# Reshaping a minibinder against a Eubacteriales regulator

The target is a predicted transcriptional regulator from Eubacteriales, or possibly one domain of it.

Target sequence: MIKYDRFWVTMKERGITQYDLYEHYEITRSLLDRLRKNKNIEIFTIDRLCSILHCDIEDIVEHIPDPDEMNNNPKEISEKNSSSSENKKNSL

Starting binder, 90 residues: NSIKEILDKVIDEMDDLAMEFIFGEEDEEEALAASEEEEEEKRREVPELFRKYRRKVREIAKSAEDEDEAKRELLDVLEEFVEEIERVRQ

Modelled complex:
Amino acid sequence: MIKYDRFWVTMKERGITQYDLYEHYEITRSLLDRLRKNKNIEIFTIDRLCSILHCDIEDIVEHIPDPDEMNNNPKEISEKNSSSSENKKNSL
Amino acid sequence: NSIKEILDKVIDEMDDLAMEFIFGEEDEEEALAASEEEEEEKRREVPELFRKYRRKVREIAKSAEDEDEAKRELLDVLEEFVEEIERVRQ
């Protein structure tokens, strides 16, 4: 499944609010609602969000394997983490 | 920095409230259909309130030296913002 939880985190880390996206970047309320509800979003829209937030796709979208995937991946990618170390990267 | 974390949470809450106001209980369609002057006026006032209060909380966090005092002040401003949103709503 696809989740956009990272988008909301990235948005806040960049100091950009939903208001900013709506008012200054012409992001529609419908799009924000889709992001909130983890609905289908076109890849070129993801590209646009990356441009606005100055980030990469993995900072917006997360793939979460379904529980019934037979890949016997018990520990799960969810914690291979690292790259997500979130290391705020305070702007170096 | 704990103050920064509190600041971020307060701004997040204010942002959610402002956008909830703009969305209403519905996506934009119903708000646009009502396109009355009252609705248009509310749409202009809420962004102004959000910008005003976002500036206030950022200034508090910037000048704060005591974490507990900063938290108290930031929450007070958040409550004030909620009251303003409620006032604009009715």

The site is mostly helical, comprising target Met11, Lys12, Gln18, Tyr19, Asp20, Tyr22, His24, Arg29 and Leu32, with Gly15 and Thr17 in a loop. All complexes here are modelled, so structures and binding outcomes alike are computed rather than measured. Each mutant is made from the best design so far, the incumbent, and compared with it. Mutations always refer to the binder.

## Helix 1 and the periphery

Relative to the starting design, p.Asp15Glu, p.Asp16Glu and p.Leu32Tyr together weaken the predicted association. Binder Asp15 packs against target Thr17 and Gln18 and hydrogen-bonds to Gln18 and the backbone of Gln18 and Tyr19. Binder Asp16 also bonds to Gln18, while binder Leu32 has no steady contact. The mutant cannot be placed reliably. The longer glutamates may overshoot their partners, though no single mutation can be blamed.

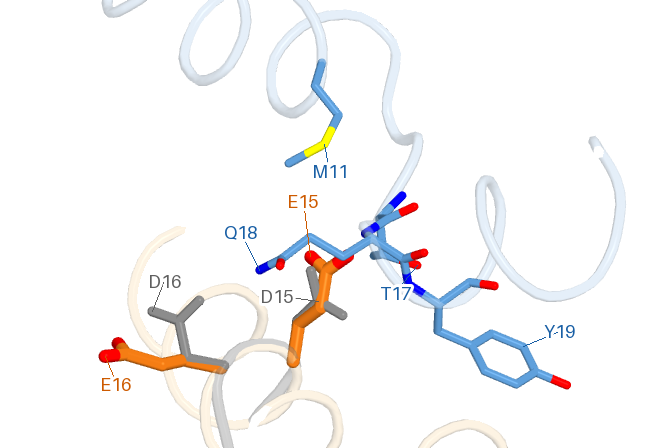
p.Asp15Glu and p.Asp16Glu overlaid on the earlier pose by target Thr17, Gln18 and Tyr19, with old side chains gray, new ones orange and target residues blue. Each close-up shows one of several predicted models, with close polar atoms joined by dashes; only those that persist from model to model count as bonds in the text.

Next comes p.Asp66Ser, predicted to bind about as tightly as the incumbent. This loop position has no steady target contact to lose. The mutant's placement is uncertain too, so such uncertainty need not accompany a worse outcome.

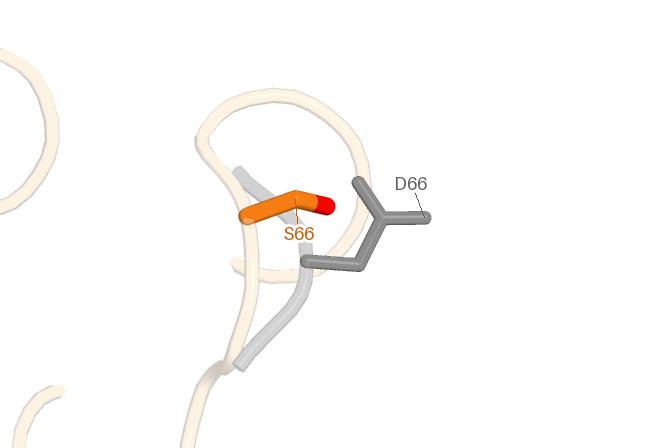
p.Asp66Ser, with no target residue near enough to draw.

For p.Met19Ser with p.Ile22Val, the computed verdict is unfavorable. Binder Met19 lies against target Gln18, Tyr19 and Tyr22, and binder Ile22 against that same Tyr22. No dependable pose emerges, but both replacements are smaller and probably cover the aromatic rings less well.

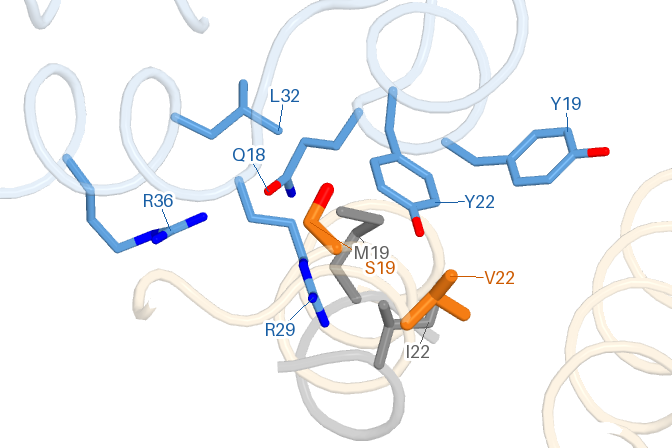
p.Met19Ser and p.Ile22Val overlaid on the earlier pose, with target residues including Gln18, Tyr19 and Tyr22.

The binder with p.Val57Ala matches the incumbent in predicted binding. The valine, in helix 3, does not steadily touch the target, which may be why trimming it matters little, although the mutant's pose is unresolved.

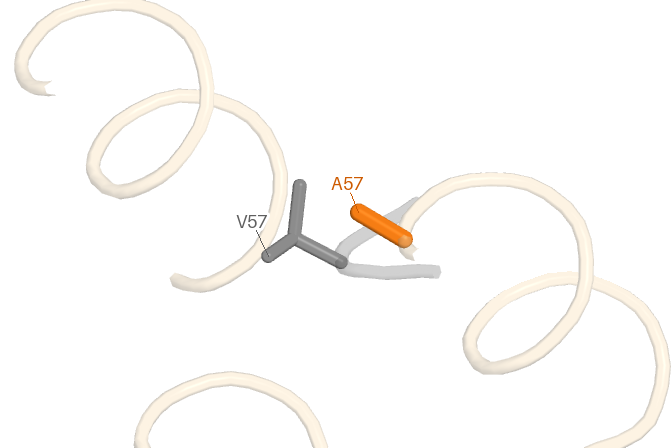
p.Val57Ala, with no target residue within drawing range.

Against the incumbent, p.Lys4Arg leaves the modelled association essentially unaltered. It preserves the charge at a helix 1 position with no steady target partner. Again, the model settles on no clear arrangement.

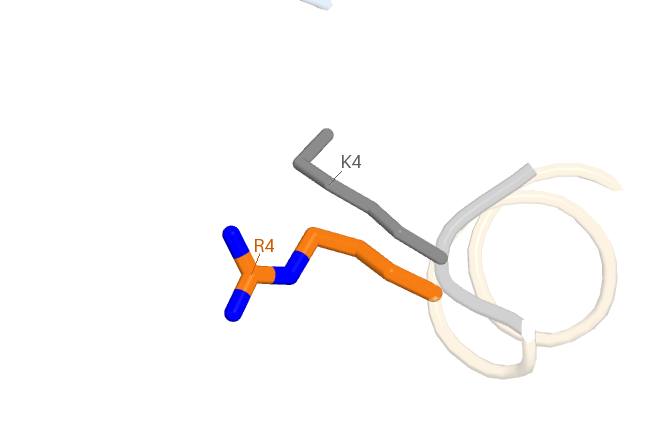
p.Lys4Arg, shown without target residues because none is close.

With p.Arg58Gln, the binder is expected to hold about as tightly as before. The arginine only grazes target Gly15, and the glutamine keeps no steady contact, so that touch seems dispensable.

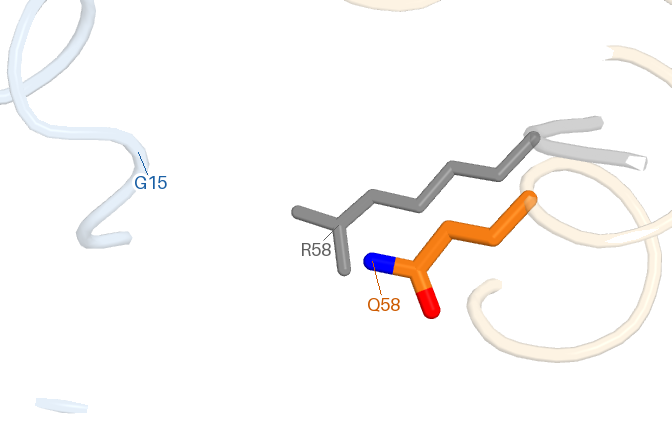
p.Arg58Gln beside target Gly15.

## Around target Tyr19, Tyr22 and Arg29

Looking at p.Phe23Ala with p.Arg43Lys, the predicted verdict is unfavorable. Binder Phe23 rests against target Arg29, whereas binder Arg43 has no steady partner. The mutant's position is uncertain, but alanine cannot offer the broad face that an aromatic ring presents to arginine.

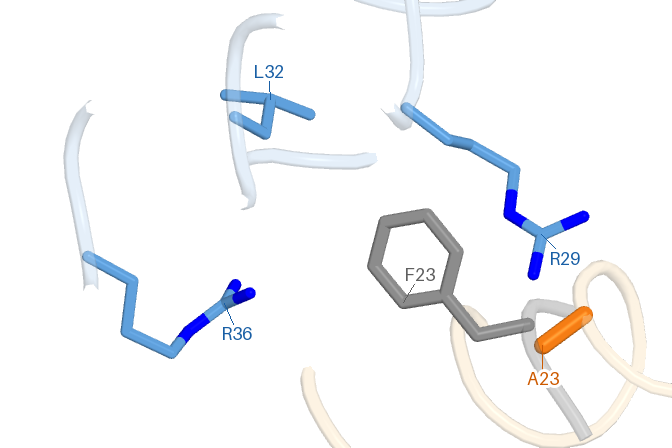
p.Phe23Ala with target Arg29, Leu32 and Arg36.

The binder with p.Arg43Lys alone is predicted to match the incumbent. Neither side chain engages the target steadily, which points to removal of the phenylalanine as the cause of the preceding loss.

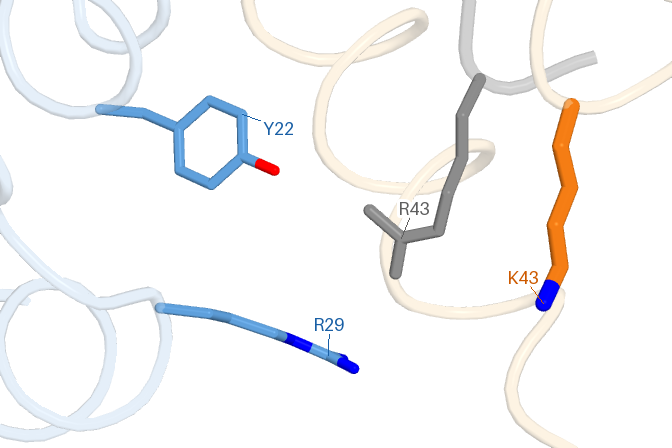
p.Arg43Lys with target Tyr22 and Arg29.

Together, p.Ala18Ile, p.Lys62Ala and p.Asp68Gly strengthen the predicted association, and this mutant becomes the incumbent. Binder Ile18 reaches target Tyr19, where alanine had no steady contact, while binder Arg51 stops packing on that ring. Binder positions 62 and 68 stay out of contact. The new hydrophobic packing is a plausible explanation, but it is not tested alone.

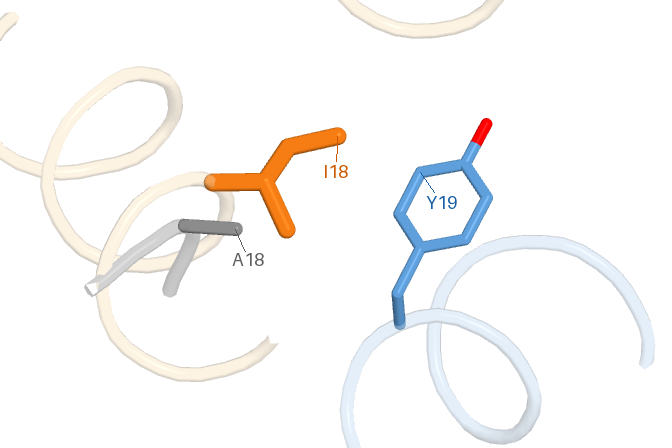
p.Ala18Ile beside target Tyr19.

The combination of p.Asp16Ser, p.Met19Ile and p.Ile22Lys gives a far looser predicted binder, with no reliable pose. In the incumbent, Asp16 bonds to target Gln18, Met19 packs on target Gln18 and Tyr19, and Ile22 meets both target Tyr19 and Tyr22. Shortening the first, branching the second and charging the third could each disturb this patch.

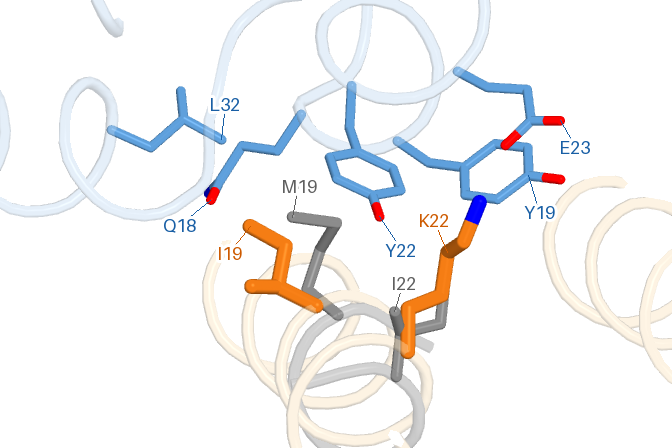
p.Met19Ile and p.Ile22Lys with target residues including Gln18, Tyr19 and Tyr22.

For p.Ile22Glu with p.Pro47Ser, the computed verdict is strongly unfavorable. Binder Ile22 and Pro47 both pack on target Tyr19, the isoleucine also on Tyr22, and the mutant cannot be positioned with confidence. Putting a carboxylate against these rings is probably costly, although position 22 never changes on its own.

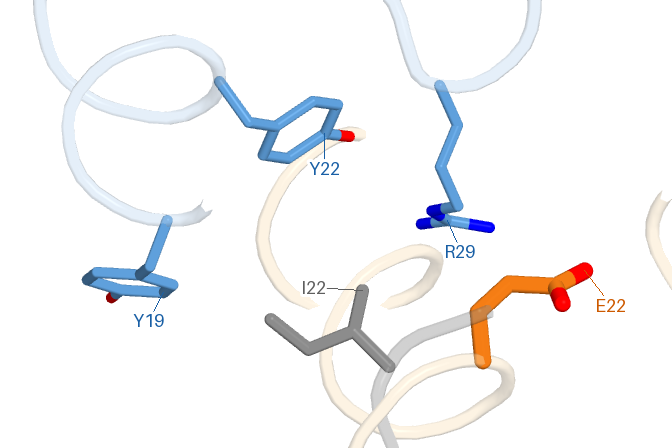
p.Ile22Glu with target Tyr19, Tyr22 and Arg29.

## Charges from target Lys12 to Asp20

The binder with p.Asp15Lys falls far below the incumbent in predicted binding and has no clear pose. This single mutation isolates the aspartate that packs on target Thr17 and Gln18 and bonds to the backbone of Gln18 and Tyr19. A short carboxylate suits backbone NH groups at the start of a helix, whereas lysine is long, positive and unable to accept those bonds. Needing both the right reach and the right charge would also fit the earlier glutamate result.

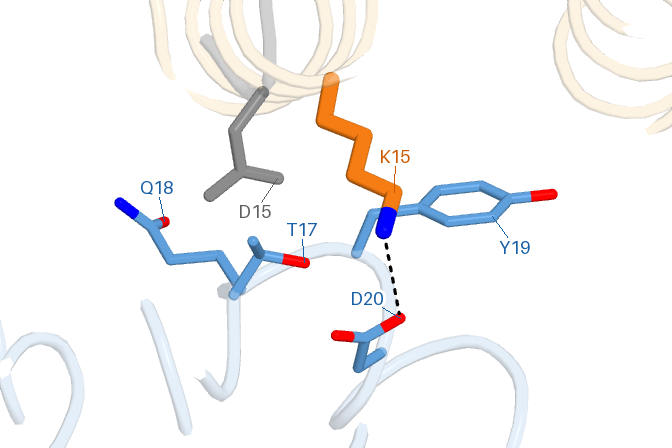
p.Asp15Lys with target Thr17, Gln18, Tyr19 and Asp20.

Relative to the incumbent, p.Asp8Ile with p.Arg51Glu greatly strengthens the modelled association, and both are carried forward. Neither original residue has a steady contact at this stage. Binder Ile8 now packs on target Lys12, whose hydrocarbon stem suits a nonpolar neighbor. Binder Glu51, however, sits near the like charge of target Asp20. The contacts do not readily explain so large a gain, and its division between the mutations is unknown.

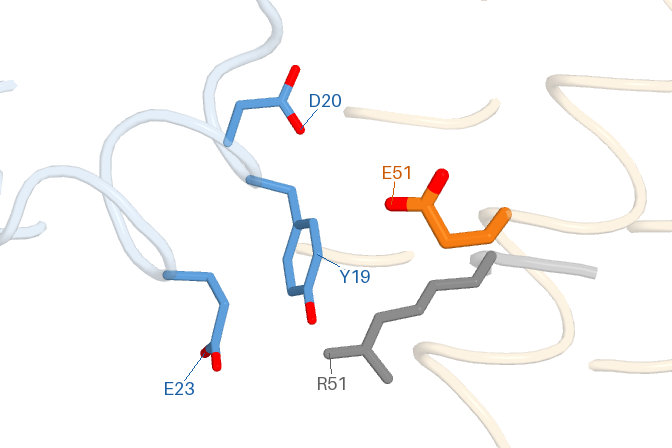
p.Arg51Glu with target Tyr19, Asp20 and Glu23.

## The edges of the interface

The pairing of p.Glu26Leu and p.Pro47Asp is predicted to bind about as tightly as the incumbent, and is not retained. Leucine gives up the glutamate's salt bridge to target Arg29 but also removes a like charge near target Asp33. Binder Asp47 keeps the packing on target Tyr19 and adds a hydrogen bond to it. These effects may cancel, or each may be small.

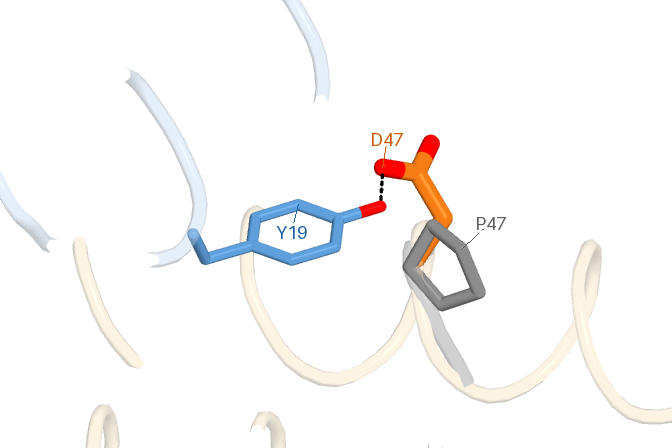
p.Pro47Asp beside target Tyr19.

Looking at p.Pro47Gly, the predicted verdict is favorable, making it the incumbent. Proline packs on target Tyr19, while glycine merely brushes it, so the contacts do not account for the gain. A freer backbone might let helix 3 settle better. The result also makes loss of proline an unlikely reason for the earlier drop with p.Ile22Glu and p.Pro47Ser.

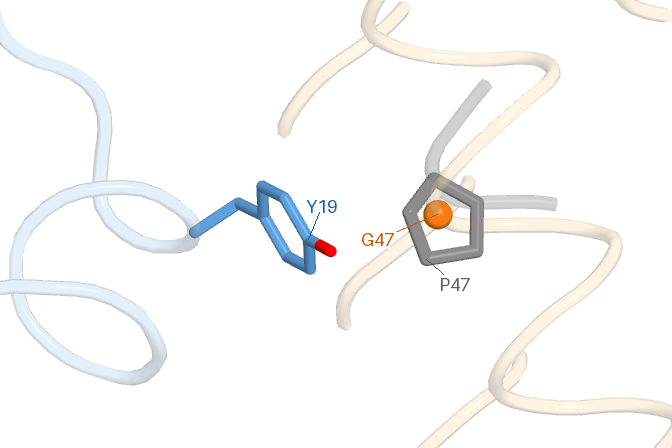
p.Pro47Gly beside target Tyr19.

The binder with p.Asp12Ser is predicted to outbind the incumbent and replaces it. The aspartate packs on target Lys12 and forms a salt bridge with it, whereas serine scarcely touches it. Meanwhile binder Ile8 regains its packing on that lysine, which had lapsed in the incumbent. An exposed salt bridge may be worth less here than room for the nonpolar contact.

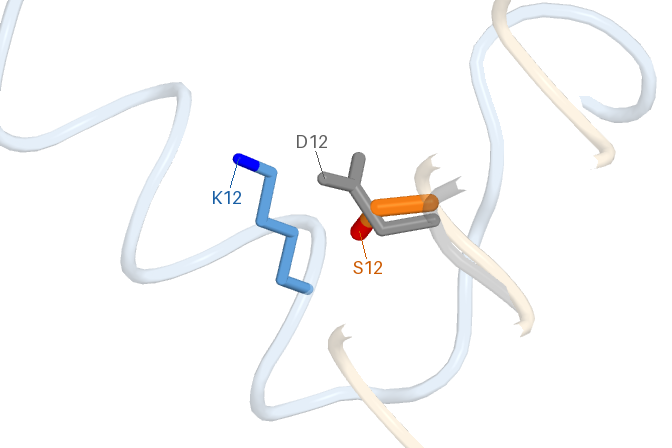
p.Asp12Ser beside target Lys12.

## The assembled interface

This last mutant is the best design overall, with a confidently modelled interface and far better predicted binding than the start. It carries p.Asp8Ile, p.Asp12Ser, p.Ala18Ile, p.Pro47Gly, p.Arg51Glu, p.Lys62Ala and p.Asp68Gly.

Final sequence: NSIKEILIKVISEMDDLIMEFIFGEEDEEEALAASEEEEEEKRREVGELFEKYRRKVREIAASAEDEGEAKRELLDVLEEFVEEIERVRQ

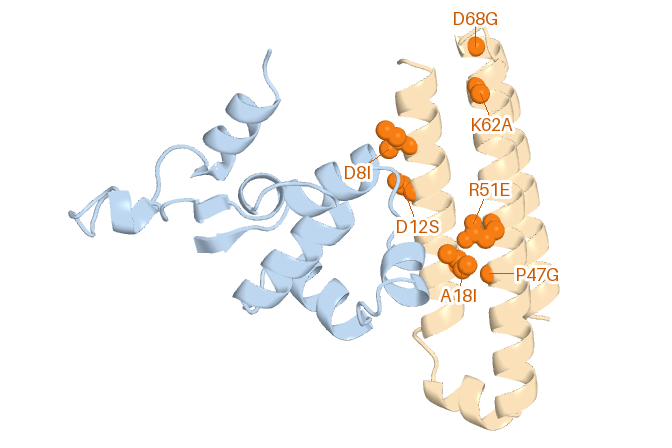
The final complex, with the target pale blue, the binder pale orange and side chains that differ from the start as orange spheres.

The predictions favor a polar anchor surrounded by nonpolar packing. Binder Asp15 is the best-supported requirement, bonding to the backbone of target Gln18 and Tyr19, with binder Asp16 alongside on Gln18. Substantial hydrophobic side chains, binder Ile18, Met19, Ile22 and Phe50, cover target Tyr19. Binder Ile22 also meets target Tyr22, as does Phe23, whose aromatic ring lies against target Arg29.

At the edges, the models favor isoleucine at binder position 8 against target Lys12, a small serine at 12 and glycine at 47. Binder Arg54 keeps its salt bridge to target Asp20, though it is never varied, and Glu51 is accommodated nearby without evidence that it helps by itself.

The predictions argue against lysine at binder position 15 and against losing the ring at 23. Less directly, since these come from combined mutations, they discourage lengthening the two aspartates, shrinking positions 19 and 22, or placing either charge at 22.